# Nanobody variants against a guanylate kinase-like domain from Parcubacteria

The target was the guanylate kinase-like domain-containing protein from Parcubacteria group.

Target sequence, possibly one domain of the full protein: MEAVTVKQVVVIAGPSGSGKNVVINEILKRYPNCARLVTATTRAMRPGEQEGVDYYFMSQEQFDEQLSAGNILEHRFVPALNTYYGTYLPDLAKRMSEGKIVFAQVDIEGARLLKSRYGATTIFIMPESLEQFRARLHVRNPEWSEIEFKARMKVTEQELHEHAPQYDYRIVNADGKLEDTLREVVEIMQKEGYNLST

Starting nanobody, numbered sequentially along the chain: QVQLVESGGGLVQPGRSLRLSCAASGYTISRSVMAWYRQAPGKQRELVASITITGDTIYADSVKGRFTISRDNGKNTVYLQMNSLKPEDTAVYYCNVLSRDYWGQGTQVTVSS

Predicted complex (target, then binder):
């Protein structure tokens, strides 16, 4: 009788604009036992949103308590919205207890933590080229100055040069090849012992 | 937990200097591109300066030759030396970890006679 080792946490990483959100969204559509890690936020719930589904909605005081307790793995503040967003580890525990495979978007330090603690397989989504990536960034961020684009491109170069090699897998997400990218992710997950179901 | 705390702002006369500091905790700045942004009343936030892990710098045209970004990895702190200040430099200045979008709460700089 074989011991069953079932992995439940997958890290998807990559530079902004690499298409990682599209990859995750398509997998969630196809595999009902997959879920995205739900983020904590300090903004108010909007009509039609649900607690623990769209976000975990918190006061600033509650967010600070969770951060101090070590329950927020990564966080960012959006000054224009006066709002914090944070990667919420208690949601991870909840989704795992529900039998879900949980997709987490974290940086390299978060990826190392999730790998060591949960046995997560880590996948880095590569842009096809720096040229393609720059073009996507221009479209998505028309308000950025040229110096901000330069600074952001330096960040991407660092991620590709120094961080991408540290992930378990690297997948190129080329324009017009999304289906190939999805197939590669699914094949990796099957190889690594994830129990995907349709 | 990551915190970025800016300090060193204030009210100064044109032509004077200020040195802004951004002390980081819960994050090691030596591994990241660090940046200073500013936002004047009624304007969009703009990048002022950035410094890479290898020390390469980028400056906005409006501050070149007057402002200098630097870091002290031993103190986990990034600085913005602001010389020859002009009324147009009046803004809230924010420290930022560019790759992670971590922000401080900002420090006010007011240049006025």
């Amino acid at each position: 009788m074989e011991a069953v080792t079932v992995k439940q946490v997958v890290v998807i990483a990559g530079p902004s604009g690499s298409g990682k959100n599209v990859v995750i969204n398509e997998i969630l559509k196809r595999y009902p036992n997959c879920a995205r890690l739900v983020t904590a936020t300090t903004r108010a719930m909007r009509p039609g949103e649900q607690e623990g589904v769209d976000y975990y909605f918190m006061s600033q005081e509650q967010f600070d308590e969770q951060l101090s307790a070590g329950n927020i793995l990564e966080h960012r503040f959006v000054p224009a919205l006066n709002t914090y967003y944070g990667t919420y580890l208690p949601d991870l525990a909840k989704r795992m207890s529900e039998g879900k495979i949980v997709f987490a978007q974290v940086d390299i330090e978060g990826a190392r933590l999730l790998k060591s603690r949960y046995g997560a397989t880590t996948i880095f989504i590569m842009p096809e080229s720096l040229e393609q990536f720059r073009a996507r960034l221009h479209v998505r961020n028309p308000e950025w100055s040229e110096i901000e684009f330069k600074a952001r491109m330096k960040v991407t170069e660092q991620e590709l040069h120094e961080h991408a090699p540290q992930y378990d897998y690297r997948i190129v997400n080329a324009d017009g090849k999304l289906e190939d990218t999805l197939r590669e992710v699914v094949e990796i997950m099957q190889k690594e012992g994830y129990n995907l179901s349709t | 937990q990551v915190q970025l705390v800016e300090s060193g702002g204030g009210l100064v006369q044109p032509g004077r200097s200020l040195r802004l500091s951004c002390a980081a905790s819960g994050y090691t700045i030596s591994r990241s591109v660090m940046a200073w942004y500013r936002q004047a009343p009624g304007k969009q936030r703009e990048l002022v300066a950035s410094i890479t892990i290898t020390g390469d710098t980028i400056y906005a045209d409006s501050v070149k030759g007057r402002f200098t970004i630097s870091r002290d990895n031993g103190k986990n702190t990034v600085y913005l030396q602001m010389n020859s200040l002009k009324p147009e430099d009046t803004a809230v200045y924010y420290c930022n970890v560019l790759s992670r979008d971590y922000w401080g709460q900002g420090t006010q700089v007011t240049v006025s006679s």

The structures and binding outcomes reported here were all computed; nothing was measured.

## CDR1 position 33 and its neighbors

The first variant carried V33I. In the starting design, binder residue V33 lay in CDR1 against target residue V155, a small apolar contact. What was modeled in this case was one extra methylene group, and it appeared to enhance predicted binding to the target, so I33 entered the running best. The new side chain reached both K154 and V155, and binder Y37 gained a hydrogen bond to R152. The likely reason is the larger apolar surface of isoleucine.

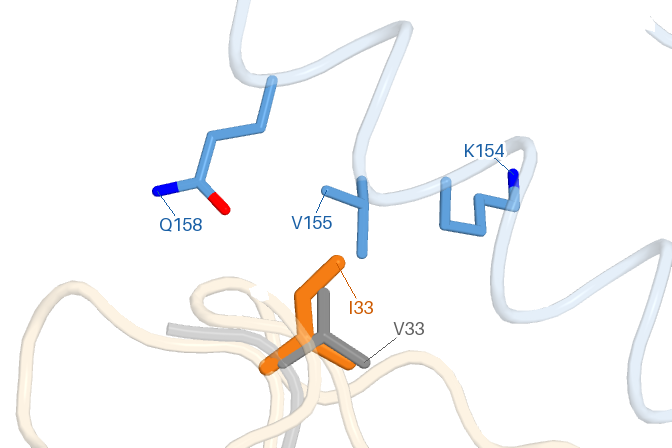
Close-up of V33I, with the old side chain in gray, the new one in orange and target residues K154, V155 and Q158 in blue. In every panel, a dashed line is a polar contact in that particular model; the text counts only contacts that most of the models share.

The next variant combined I33V with Y102I. I33 touched K154 and V155, while Y102, in CDR3, lay against target H75. With I33V and Y102I together, predicted binding came out weaker than for the running best, which was kept. V33 contacted only V155, and I102 made no more than a slight contact with R76. Y37 lost its hydrogen bond to R152, and D101 lost a salt bridge to the same residue. The smaller side chain at 33 probably contributed, since this substitution reversed V33I; the share due to Y102I could not be separated.

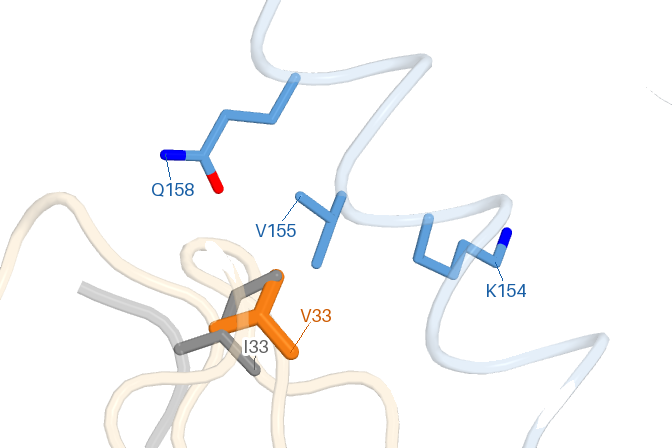
Close-up of I33V, with target residues K154, V155 and Q158.

Another variant paired I33V with I53L. I33 again started from its contacts with K154 and V155, and I53, in CDR2, made only light contact with Q158 and E162. If the binder took on both substitutions, its predicted engagement with the target would likely be impaired, and neither was carried forward. V33 fell back to V155 alone, and Y37 again lost its hydrogen bond to R152. L53 sat more firmly against Q158, but this did not offset the decline. Lost apolar contact at position 33 is a plausible contributor, though I53L was not tested alone.

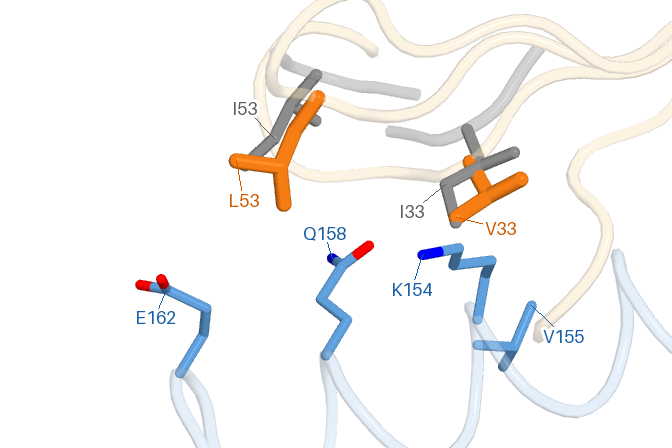
Close-up of I33V and I53L, with target residues K154, V155, Q158 and E162.

I33F then placed an aromatic ring where isoleucine had touched K154 and V155. Here was the call for I33F: predicted binding was sharply down, and isoleucine was retained. The model gave no trustworthy placement of the variant against the target, so there were no new contacts to interpret. The ring may simply have been too bulky for this position.

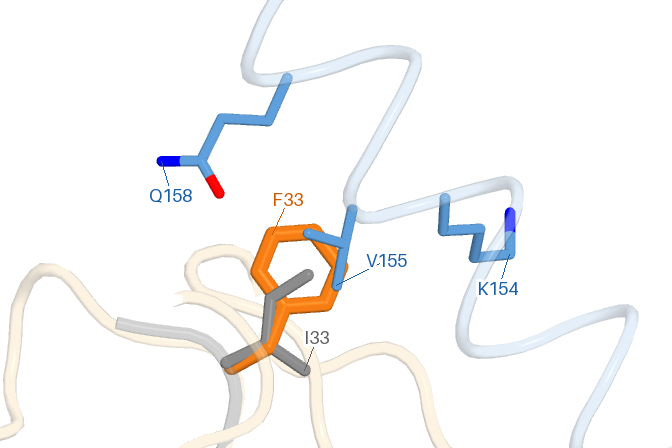
Close-up of I33F, with target residues K154, V155 and Q158.

## CDR2 position 50 and the charged end of CDR3

The following variant joined S50F in CDR2 to R100K in CDR3. S50 had only a slight contact with A151, whereas R100 lay against D107 and formed a salt bridge with it. What was modeled in this case was a pair of substitutions, and together they appeared to enhance predicted binding by a large margin. Both joined the running best. F50 spread over I147, K150, A151 and K154, and K100 formed salt bridges with both D107 and E109. A60 also gained contact with I147, while Q1 lost L67 and Y37 lost both its packing against E148 and its hydrogen bond to R152. A broad apolar surface at 50 and a positive charge facing two acids both suit their surroundings, but the gain could not be divided between them.

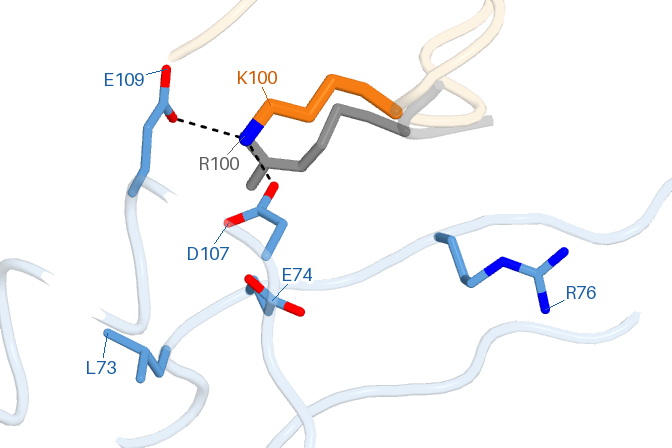
Close-up of R100K, with target residues L73, E74, R76, D107 and E109.

F50Y tested the same ring with a hydroxyl group added. F50 had covered I147, K150, A151 and K154. With F50Y, predicted binding came out far weaker than for the running best, and phenylalanine stayed. Y50 kept I147 and A151 but lost K150 and K154. Y37 regained its contact with E148, and L98 gained contacts with A151 and R152, without making up the difference. The added polar group was probably a poor fit for a position that relied on apolar contact.

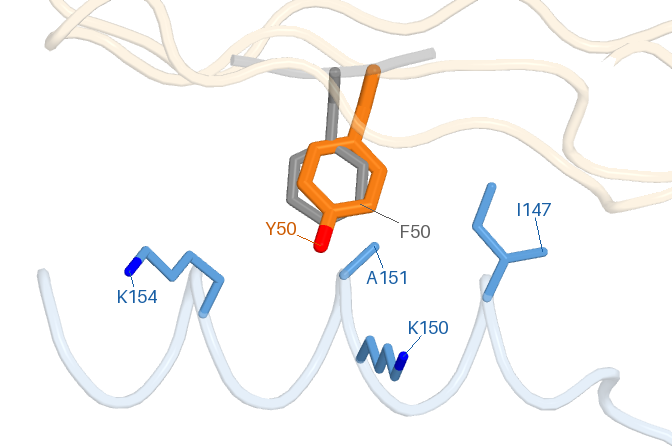
Close-up of F50Y, with target residues I147, K150, A151 and K154.

## CDR3 positions 99 and 101

S99M and D101T were introduced together. S99 had only a light contact with V155, while D101 lay against R76 and formed a salt bridge with it. If the binder took on these two substitutions, its predicted engagement with the target would likely be impaired, so the earlier residues remained. M99 settled against A151 and R152. T101 touched H75, R76, F77 and Y84 and formed a hydrogen bond to H75, but the salt bridge was gone. I58 and L98 gained contacts with K150 and A151 respectively, and R45 lost P79. The contacts grew overall, so they did not explain the decline, and the two substitutions could not be judged separately.

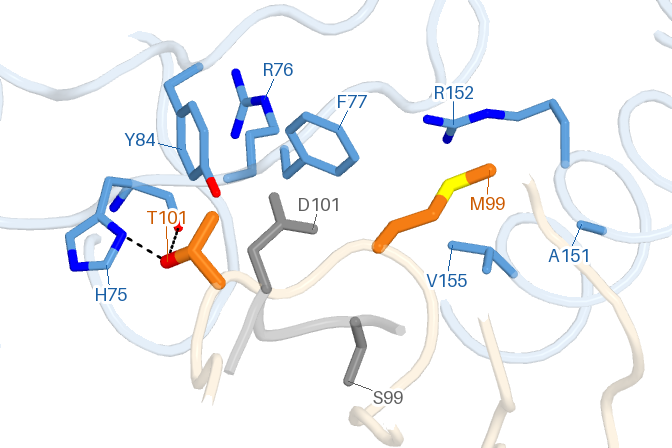
Close-up of S99M and D101T, with the old binder laid onto the new pose and target residues H75, R76, F77, Y84, A151, R152 and V155.

## CDR1 position 31

R31V removed a positive charge from CDR1. The backbone of R31 made a hydrogen bond to Q158, and its side chain formed a salt bridge with E162. Here was the call for R31V: predicted binding was flat, and the running best was left unchanged. V31 kept the backbone hydrogen bond but could not form the salt bridge. The salt bridge between D101 and R76 was also absent. The charge pair with E162 therefore seemed to add little net binding in the model.

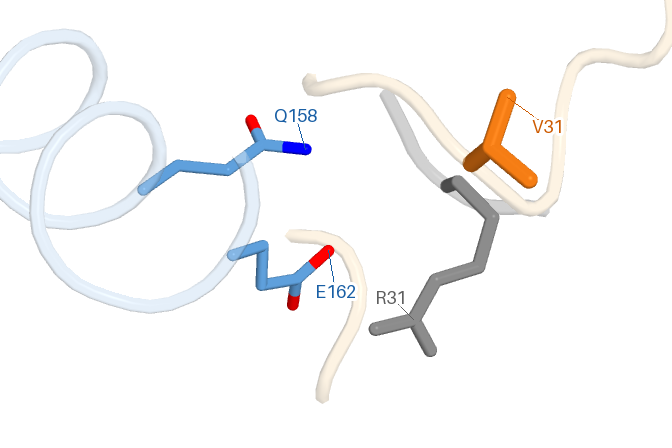
Close-up of R31V, with target residues Q158 and E162.

## CDR2 position 58

I58D replaced an apolar residue with an acidic one. In the running best, I58 lay against I147. What was modeled in this case was a new negative charge beside the target's helical residues, and it appeared to enhance predicted binding to the target. D58 was carried forward. It formed a salt bridge with K150, a natural match of opposite charges that probably outweighed the lost apolar contact. Y37 also regained contact with E148 and L98 touched A151, while A60 lost I147.

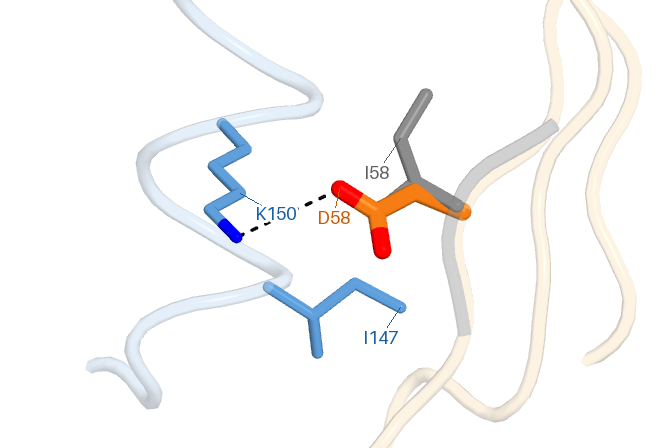
Close-up of I58D, with target residues I147 and K150.

## CDR1 position 33 with a charged side chain

I33D put an acid at the position where isoleucine touched K154 and V155. With I33D, predicted binding came out far weaker than for the running best, and I33 was kept. D33 made only faint contact with K154 and Q158, and it formed no salt bridge with K154. R31 lost both its backbone hydrogen bond to Q158 and its salt bridge with E162, and R45 lost P79, although Q1 regained L67. A small charged group was probably a poor replacement for the apolar contact with V155.

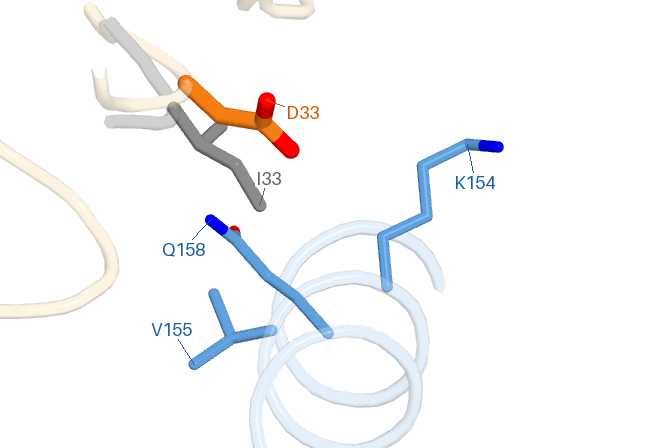
Close-up of I33D, with target residues K154, V155 and Q158.

## Basic residues at CDR2 position 53 and CDR3 position 100

I53R and K100R were combined next. I53 lay against Q158, and K100 held salt bridges with D107 and E109. If the binder took on both substitutions, its predicted engagement with the target would likely be strongly impaired, and neither was adopted. R53 formed a salt bridge with E162, but R31 lost its own pairing with that residue. R100 kept only D107, and D101 lost its packing against R76 and its backbone hydrogen bond with F77. The new charge pair may have largely replaced an existing one, but the damage could not be assigned to either substitution.

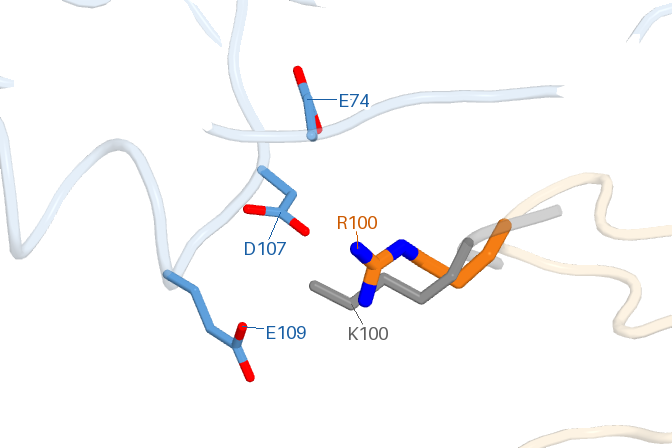
Close-up of K100R, with target residues E74, D107 and E109.

## CDR3 and its CDR2 neighbors

S99A removed a hydroxyl group from a residue with only slight contact to V155. Here was the call for S99A: predicted binding was flat, and serine stayed. A99 made the same slight contact, which suggests that the serine hydroxyl did no important work in the modeled interface.

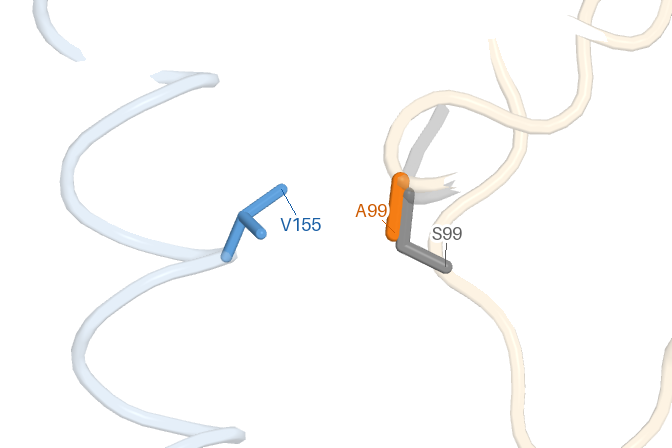
Close-up of S99A, with target residue V155.

T52I was then combined with D101Y. T52 touched K154, while D101 lay against R76, formed a salt bridge with it and shared a backbone hydrogen bond with F77. What was modeled in this case was the loss of one polar and one charged side chain, and it appeared to leave predicted binding to the target essentially unaffected. The running best was not altered. I52 still touched K154. Y101 lay against R76 and R152, without the salt bridge or the backbone hydrogen bond. The broader contact of tyrosine may have offset those losses.

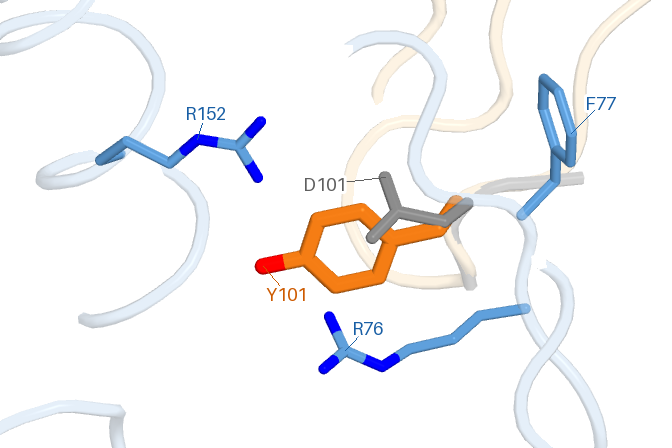
Close-up of D101Y, with target residues R76, F77 and R152.

A further variant joined D101Y to Y102L. D101 began with the same contacts to R76 and F77, and Y102 lay against H75. With D101Y and Y102L, predicted binding came out about equal to the running best, which was retained. Y101 touched R76 and R152, formed a hydrogen bond to R152 and kept the backbone hydrogen bond with F77. L102 made only slight contact with H75. The contacts gained by Y101 may have balanced what was lost at 102.

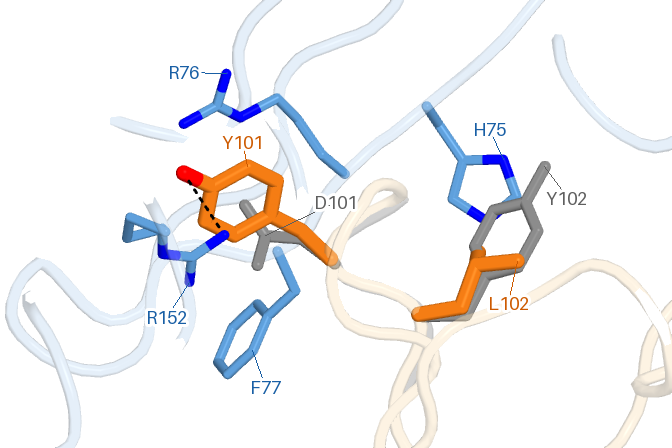
Close-up of D101Y and Y102L, with target residues H75, R76, F77 and R152.

D101Y was also modeled alone, again replacing the salt bridge and packing with R76 while the backbone bond to F77 was in place. If the binder took on D101Y, its predicted engagement with the target would likely be preserved, and aspartate remained. Y101 made the same contacts as in the preceding variant. Tyrosine's size and its hydrogen bond to R152 probably compensated for the missing charge.

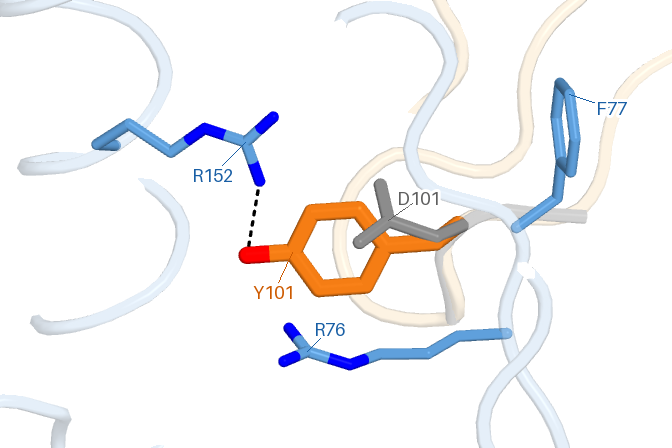
Close-up of D101Y, with target residues R76, F77 and R152.

## CDR1 position 33 and CDR2 position 53

I33M exchanged a branched apolar side chain for a longer, flexible one. I33 had touched K154 and V155. Here was the call for I33M: predicted binding was down, and isoleucine held its place. M33 touched the same two residues, so its own contacts did not explain the result. Around it, however, R31 lost E162, T52 lost K154 and L98 lost V155. The longer side chain may have suited its neighbors less well.

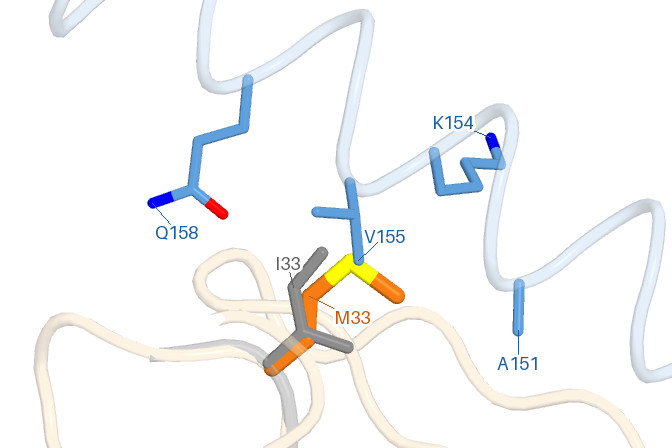
Close-up of I33M, with target residues A151, K154, V155 and Q158.

I53F was paired with Y102L. I53 lay against Q158, and Y102 against H75. What was modeled in this case was an aromatic ring gained in CDR2 and one lost in CDR3, and the pair appeared to impair predicted binding to the target. The running best stood. F53 still touched Q158, while L102 had only slight contact with H75. The weaker contact at 102 may have contributed, but the effect of each substitution remained unresolved.

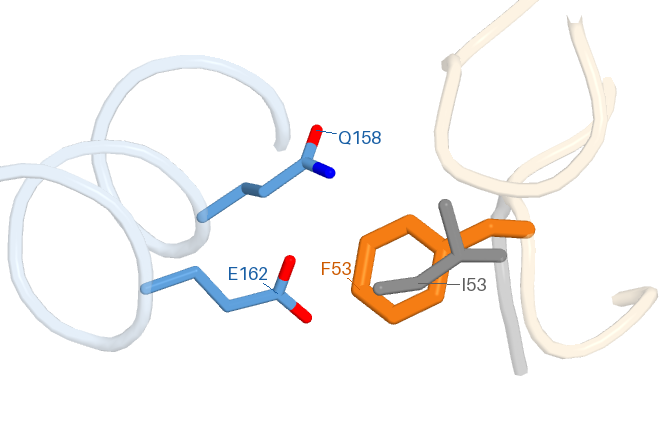
Close-up of I53F, with target residues Q158 and E162.

## The resulting interface

The overall best design carried V33I, S50F, I58D and R100K, and its predicted binding was far stronger than that of the starting nanobody.

Sequence of the best design: QVQLVESGGGLVQPGRSLRLSCAASGYTISRSIMAWYRQAPGKQRELVAFITITGDTDYADSVKGRFTISRDNGKNTVYLQMNSLKPEDTAVYYCNVLSKDYWGQGTQVTVSS

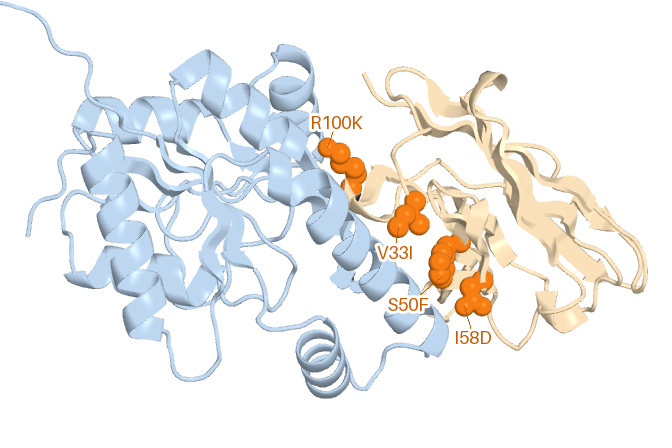
The whole complex, with the target in pale blue, the binder in pale orange and the side chains that differ from the start shown as orange spheres.

## What this target wants from a binder

The predictions favored a binder that set apolar side chains against the target's helical residues and placed charges opposite their partners. At position 33, isoleucine beside K154 and V155 was preferred: valine gave less contact, methionine was weaker, and phenylalanine and aspartate were far weaker. At position 50, phenylalanine across I147, K150, A151 and K154 was strongly favored over tyrosine, so an added hydroxyl there is best avoided. Its advantage over serine was seen only together with R100K.

An acid at position 58 suited K150. A basic residue at position 100 suited D107 and E109, and lysine reached both, though its advantage over arginine was never isolated. At position 53, isoleucine remained the safest choice, because leucine, arginine and phenylalanine appeared only in weaker variants, each alongside another substitution.

Other positions were more forgiving. Valine at 31, alanine at 99 and tyrosine at 101 left predicted binding about level, whereas methionine at 99 with threonine at 101 lowered it. Leucine at 102 was tolerated beside Y101 but not beside F53. Framework residues Y37, R45, L47 and W103, along with L98 in CDR3, also contacted the target in the best design, but were never varied; keeping them is the cautious choice.